User: The target is a cystatin domain-containing protein from Fagaceae.

Target sequence: MKAQKYCYYLFLLTLLILPIYATDFGGKPGVRGKHGWKPIKNIKDPYVKGIADFALFESNKRLHFNLLFEGVLRGQTRSSNGTYFRLVVAAKNGAHIRNYRTVVFEQPWADLRKLVYLIAFKKH

Starting nanobody, numbered sequentially along the chain: EVQLVESGGGLVQPGRSLTLSCAASGFTLSGKTNGWYRQAPGKQRELVAAIWDDDTFWADSVKGRFTISRDNAKNSIYLQMNSLRPEDTALYYCAAFDYAINKYYWGQGTQVTVSS

Co-folded model of the target and the binder:
Amino acid sequence: MKAQKYCYYLFLLTLLILPIYATDFGGKPGVRGKHGWKPIKNIKDPYVKGIADFALFESNKRLHFNLLFEGVLRGQTRSSNGTYFRLVVAAKNGAHIRNYRTVVFEQPWADLRKLVYLIAFKKH
Amino acid sequence: EVQLVESGGGLVQPGRSLTLSCAASGFTLSGKTNGWYRQAPGKQRELVAAIWDDDTFWADSVKGRFTISRDNAKNSIYLQMNSLRPEDTALYYCAAFDYAINKYYWGQGTQVTVSS
């Protein structure tokens, strides 16, 4: 494996293994733009599940993990020359279910979908 | 030349503060995931704090003490480290991930030593 791939694995591995406490969803109060984050009303939309599946698949493929989808707990979208999906995904990691924050960017017209981040975080 | 350059490390007493800086050249930090990592002797490199857009993240061990920020105009990120403890002693790295091309950028690191 090339040195660049080792660095990539270490970076993502660190993000997935270490407990990380995240702030709440969304930006600072009072800061607004034309393309602010909008809550996903139908969190069970099959399209949203497809986004979550992509995030887990990319993470599993690149890091040789076996995260198994359990559900999308909540999420938001933002338009910015494409669509950002910001989700909280429950996934099984070994015997335990953990919550993950993830952002996926897509441009359907360019057949492009990219994992921006996937990070494990503690429940409330 | 593409580089991330850390600065602001040093030797400090417990309870004191430091600000780490990381300047990028040859590429822009805006739109990428940026972060601070640290590695103590004999330990694995660990994420300390990360930022993407308006999302911030931090390790449990630094909660309430460390703050990450980004200044897009200066193409830089910062780590404000307050209430430093001896266990914060490590080599601190700046990193960026360009998700559009799946490319990682790493700095060389700046040493932080917290000791009496």

All structures and binding changes here come from computational prediction rather than laboratory measurement.

What do the binder substitutions F57P and Y99F do together?

Expert: This mutant ranks worse than the start. Binder F57, in CDR2, lies against target A22, R101, Y117 and I119. Binder Y99, in CDR3, hydrogen-bonds to target Y84 and touches F105, K114 and V116. Proline removes one aromatic ring and constrains the backbone, while phenylalanine drops the other's hydroxyl. The mutant has no reliable pose, and either loss could be responsible.

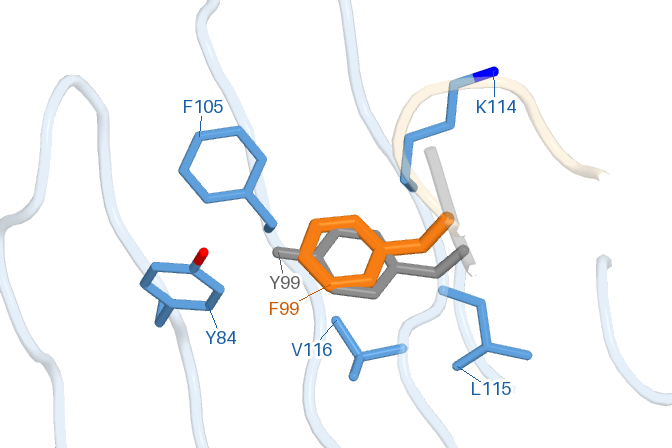
Y99F is shown near target Y84, F105, K114 and V116, with the old side chain gray, the new one orange and target residues blue. Throughout, dashed lines are the polar contacts of just the one model drawn; some don't hold up in repeat predictions, and the text doesn't count them.

User: What about W58Y?

Expert: Predicted binding is greatly reduced. Binder W58, in CDR2, forms a backbone-to-backbone hydrogen bond with target Y21 and rests against Y21 and A22. Tyrosine could make the same bond, so the larger tryptophan ring may help seat this segment, though the mutant's placement is too uncertain to tell.

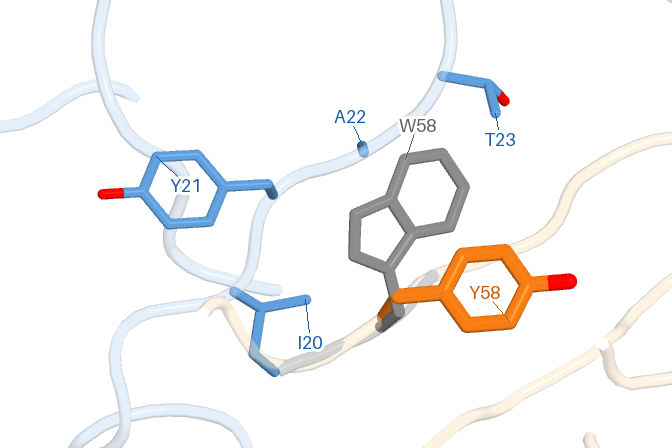
W58Y is overlaid on the starting pose beside target Y21 and A22.

User: How does F57R fare?

Expert: It ranks far worse, with no dependable binding arrangement. Arginine replaces a ring that touches target Y117 and I119 with a flexible, positively charged chain. That probably suits this largely nonpolar patch poorly, especially beside the positive target R101.

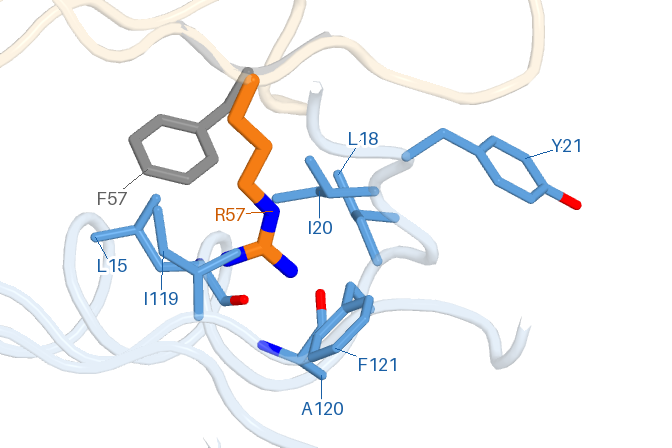
F57R is overlaid on the starting pose near target I20, I119 and F121.

User: And D55N with Y104F?

Expert: The modelled interface deteriorates sharply. Binder D55, in CDR2, forms salt bridges with target R86 and R101 and a hydrogen bond with Y117. Binder Y104, in CDR3, leans on target Y8 and F11. Asparagine removes the charge behind those bridges, whereas phenylalanine keeps the ring. The lost charge is the likelier cause, but the substitutions are not separated and the new pose is unreliable.

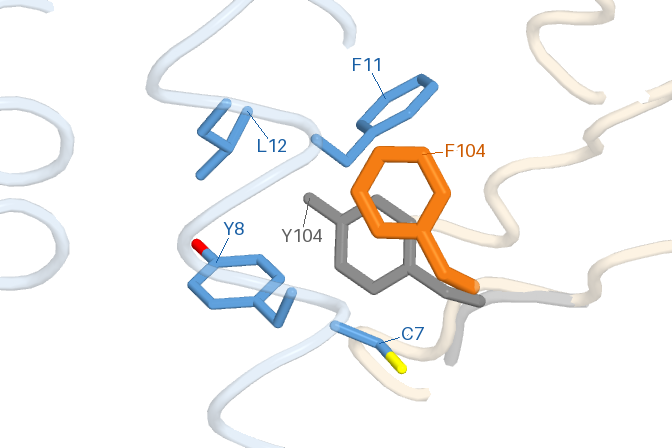
Y104F is overlaid on the starting pose beside target Y8 and F11.

User: What happens with F57I?

Expert: Predicted binding is reduced. Isoleucine stays hydrophobic, but its branched shape probably cannot reproduce the flat ring's fit against target R101, Y117 and I119. No trustworthy pose emerges to show its own contacts.

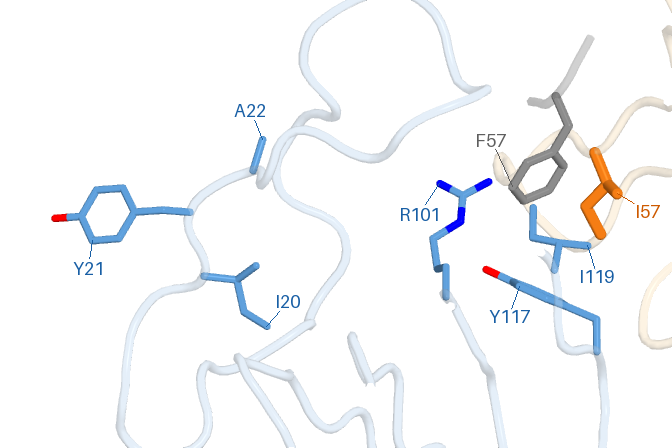
F57I is shown with target A22, R101, Y117 and I119.

User: How about W52F together with W58Y?

Expert: The pair ranks far worse and cannot be placed with confidence. Binder W52, in CDR2, spans target W37, Y84, V103, V116 and Y117, all on strands. Phenylalanine would cover less of that surface. However, W58Y is already very damaging alone, so the effect of W52F remains unknown.

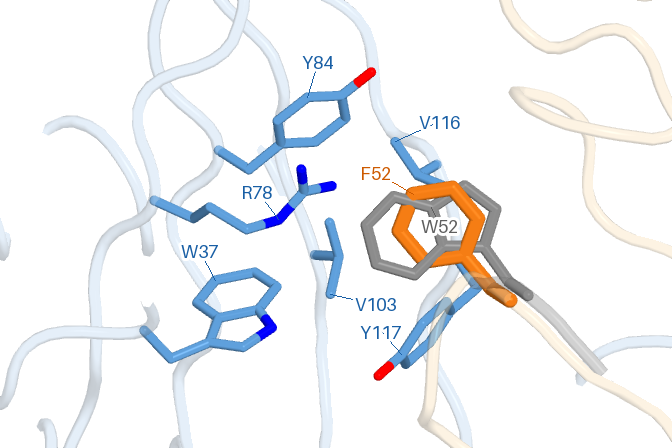
W52F is shown among target W37, Y84, V103, V116 and Y117.

User: What does F57Y do?

Expert: Predicted binding is much reduced. Tyrosine keeps the ring and adds only a hydroxyl. The site among target A22, R101, Y117 and I119 may lack room or a hydrogen-bond partner for that group, although there is no reliable pose to confirm this.

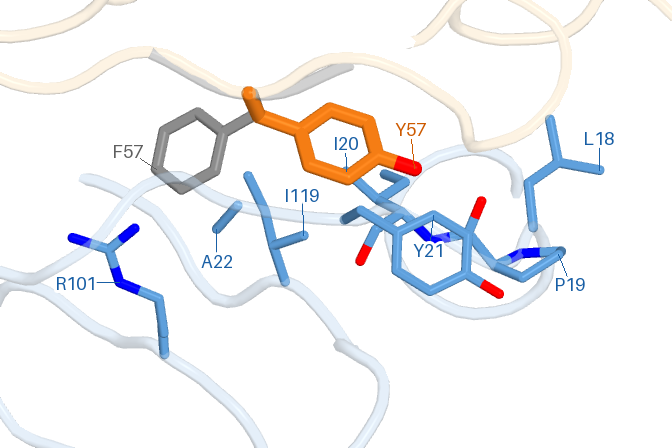
F57Y is overlaid on the starting pose near target A22, R101 and I119.

User: And A100L?

Expert: This mutant ranks better and becomes the running best. Binder A100, in CDR3, hydrogen-bonds through its backbone to target K114. Leucine instead rests against target F105. The added nonpolar contact with an aromatic ring plausibly outweighs the lost bond.

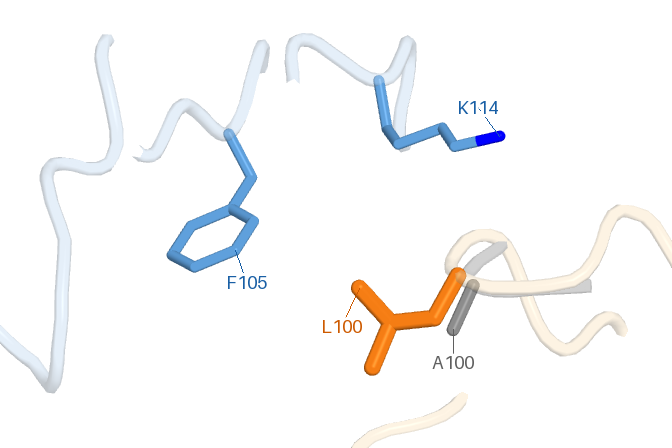
A100L is shown beside target F105 and K114.

User: With L100 in place, what does T56H do?

Expert: Predicted binding is essentially unchanged, so T56 stays. This CDR2 threonine has no consistent target contact, whereas histidine touches target T23 and forms a backbone-to-backbone hydrogen bond with it. The pose shifts, bringing binder W58 against target A22 and binder D60 into a hydrogen bond with target Y21. Extra contacts need not raise the ranking.

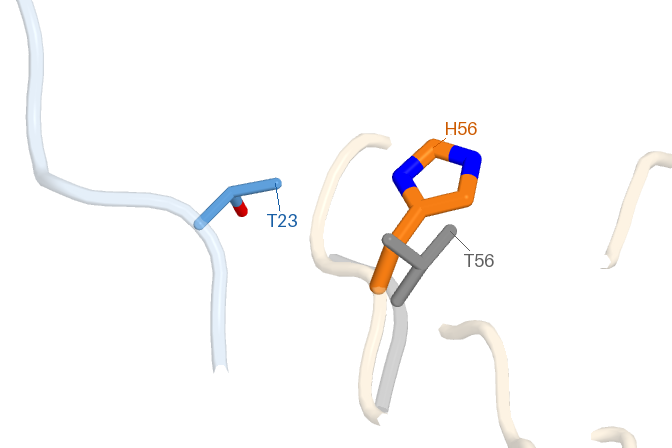
T56H is shown next to target T23.

User: What about W58A with Y99V?

Expert: The modelled interface deteriorates. In the running best, binder W58 has no stable contact, and alanine only grazes target I20. Valine at binder position 99 touches target K114 and V116 but loses tyrosine's hydrogen bond to Y84 and its contact with F105. The binder moves, and its D53 gains a hydrogen bond to target W37. Losing tyrosine is a plausible cause, but W58A may contribute.

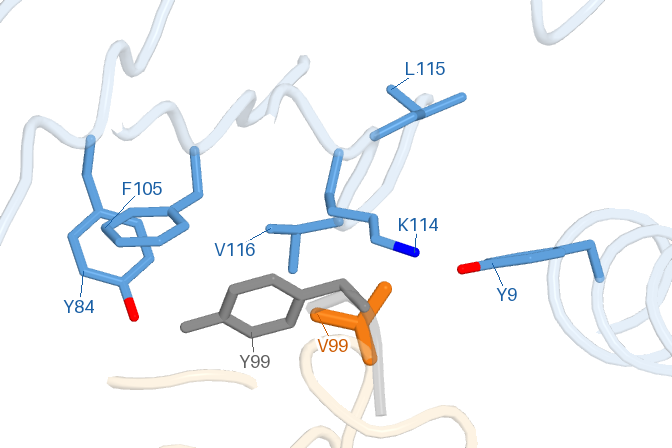
Y99V is shown with target Y84, F105, K114 and V116.

User: How does Y99R compare?

Expert: It ranks far worse than the running best and has no convincing pose. Tyrosine offers a ring to target F105 and V116 and a hydrogen bond to Y84. Arginine can donate hydrogen bonds too, but probably fits this surface poorly and would bring positive charge near target K114.

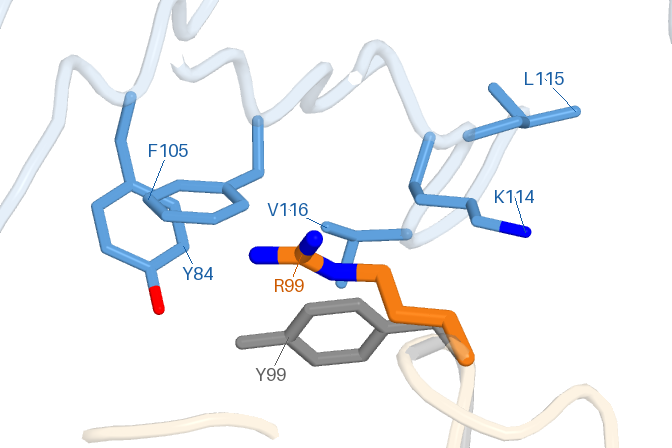
Y99R is overlaid on the running best's pose near target Y84, F105 and K114.

User: What is the effect of W52L?

Expert: Predicted binding is sharply reduced. Leucine is nonpolar but much smaller than tryptophan, and likely cannot reach across target W37, Y84, V103, V116 and Y117. Its contacts are uncertain, but this single substitution suggests that the broad ring matters.

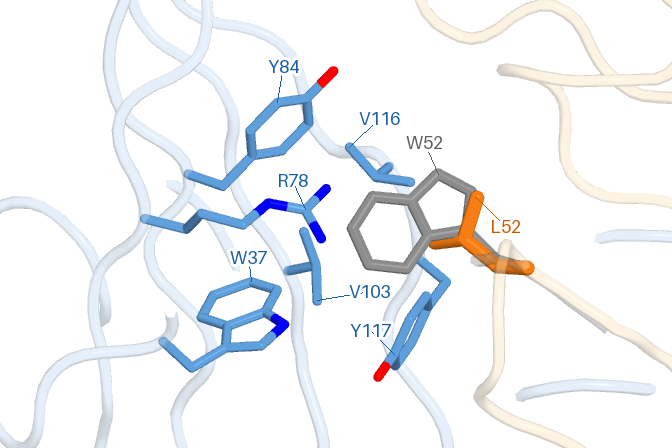
W52L is overlaid on the running best's pose among target W37, Y84, V103 and Y117.

User: And D53E?

Expert: The modelled interface improves, and E53 joins L100 in the running best. Both acids at this CDR2 position form a salt bridge with target R78. Glutamate's extra methylene may let the charges meet more comfortably, though the unchanged pairing does not itself explain the gain.

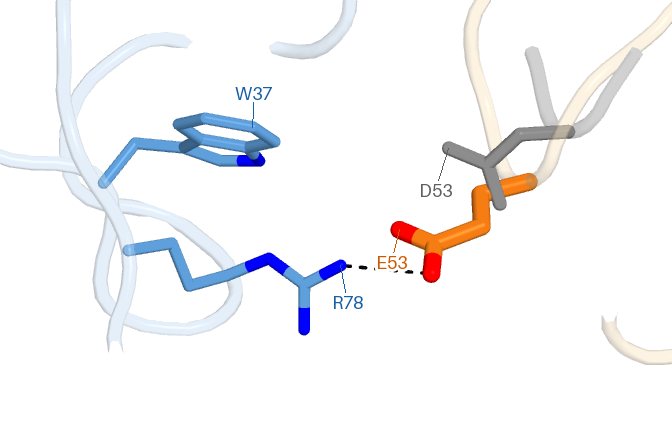
D53E is shown beside target W37 and R78.

User: What do F57Q and A59V do together?

Expert: They rank worse. In the running best, binder F57 now touches target Y117, I119 and F121, and its CDR2 neighbor A59 touches target F25. Polar glutamine keeps only I119, and valine has no lasting contact. The pose changes, with binder D54 meeting target K34. Lost nonpolar packing at either position could explain the decline.

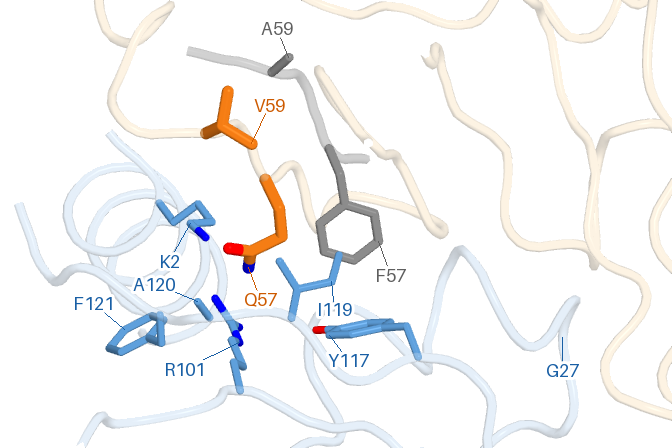
F57Q and A59V are shown with target Y117, I119 and F121.

User: How does W58M fare?

Expert: Predicted binding is reduced. Binder W58 now lies against target G26 and G27, with a backbone-to-backbone hydrogen bond to G26. Methionine holds neither contact, and the binder shifts. A flexible chain may support this stretch of CDR2 less well than a large, rigid ring.

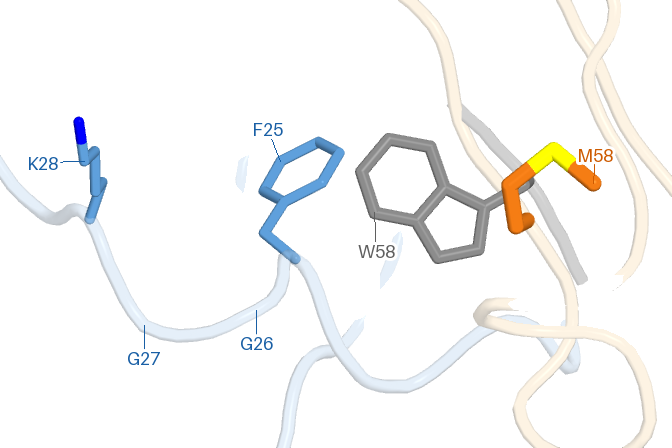
W58M is shown near target F25, G26 and G27.

User: What about W58Y on this running best?

Expert: It ranks worse here too. The backbone hydrogen bond moves from target G26 to Y21, and binder K63 also meets Y21 in the altered pose. An aromatic ring and a backbone bond apparently do not suffice to replace tryptophan.

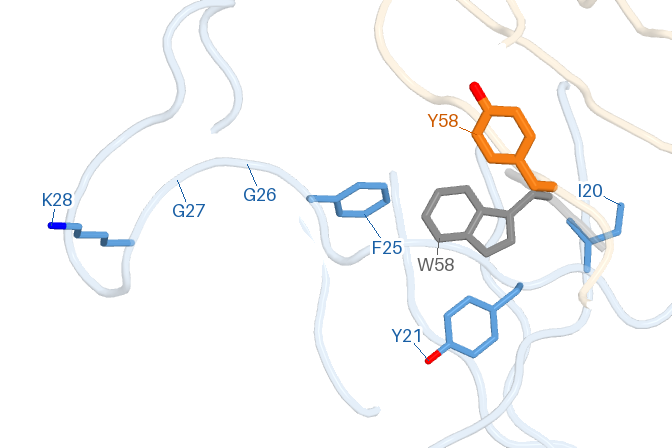
W58Y is shown with target Y21, G26 and G27.

User: And F57S?

Expert: The modelled interface deteriorates. Serine gives up target Y117, I119 and F121 and touches I20 and A22 instead. As the pose rearranges, binder Y37 meets target L15 and binder K63 meets target Y21. These contacts seem not to compensate for the missing phenyl ring.

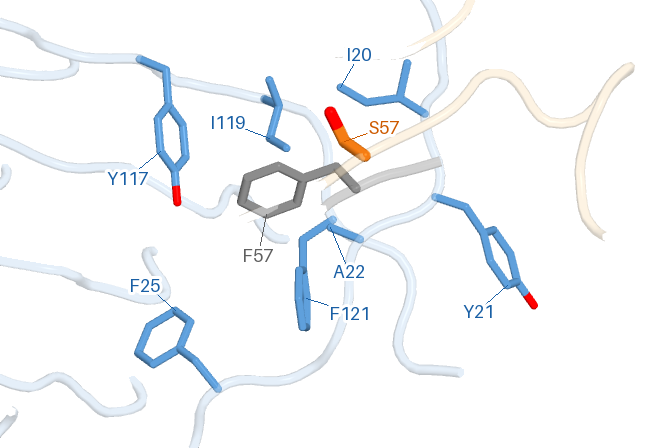
F57S is shown with target I20, A22, Y117, I119 and F121.

User: What happens with T33V and A59R?

Expert: Predicted binding is improved, and both enter the running best. Binder T33, in CDR1, hydrogen-bonds to the backbone of target V116, while the similarly sized valine makes nonpolar contact with that residue. Arginine at binder position 59 loses alanine's contact with target F25 and finds no steady partner. The contacts make valine the more obvious explanation, but neither substitution is tested alone.

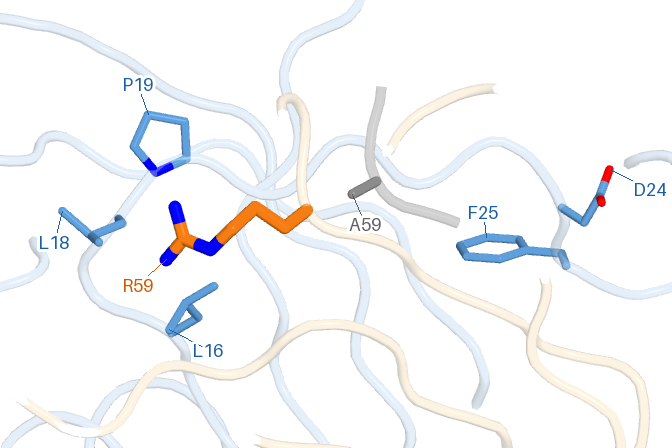
A59R is shown near target D24 and F25.

User: Which design is best overall, and what does this target want from a binder?

Expert: The best carries T33V, D53E, A59R and A100L. It ranks far better than the start, and its interface is predicted with confidence.

Its sequence: EVQLVESGGGLVQPGRSLTLSCAASGFTLSGKVNGWYRQAPGKQRELVAAIWEDDTFWRDSVKGRFTISRDNAKNSIYLQMNSLRPEDTALYYCAAFDYLINKYYWGQGTQVTVSS

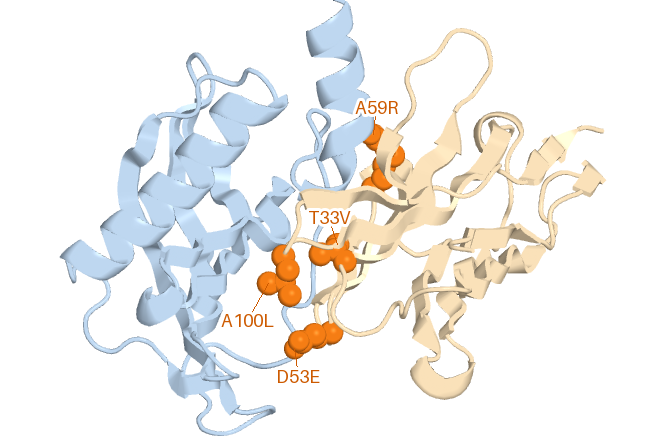
The final complex is shown with the target pale blue, the binder pale orange and side chains that differ from the start as orange spheres.

The predictions favor aromatic and nonpolar side chains covering the target's strands. Binder W52 spans target W37, Y84, V103, V116 and Y117, while binder F57 covers target A22, Y117 and I119. Binder Y99 combines packing against target F105 and V116 with a hydrogen bond to Y84. Beside these rings, the binder's aliphatic L100 and V33 meet target F105 and V116 respectively, though V33 is supported only together with R59.

Around that core, the favored design supplies polar partners. Binder E53 and D55 form salt bridges with target R78 and R86 respectively, with glutamate preferred to aspartate at 53. Binder D54 and N102 hydrogen-bond to target H35 and R62, although neither position is varied.

The predictions disfavor leucine at binder position 52, arginine at 99, and every replacement tried for F57, even tyrosine or isoleucine. Neutralizing D55 also looks risky, on the evidence of a double mutant. They favor keeping W58 as well: its contacts vary between poses and it has no steady one in the final complex, yet every mutant that replaces it ranks worse.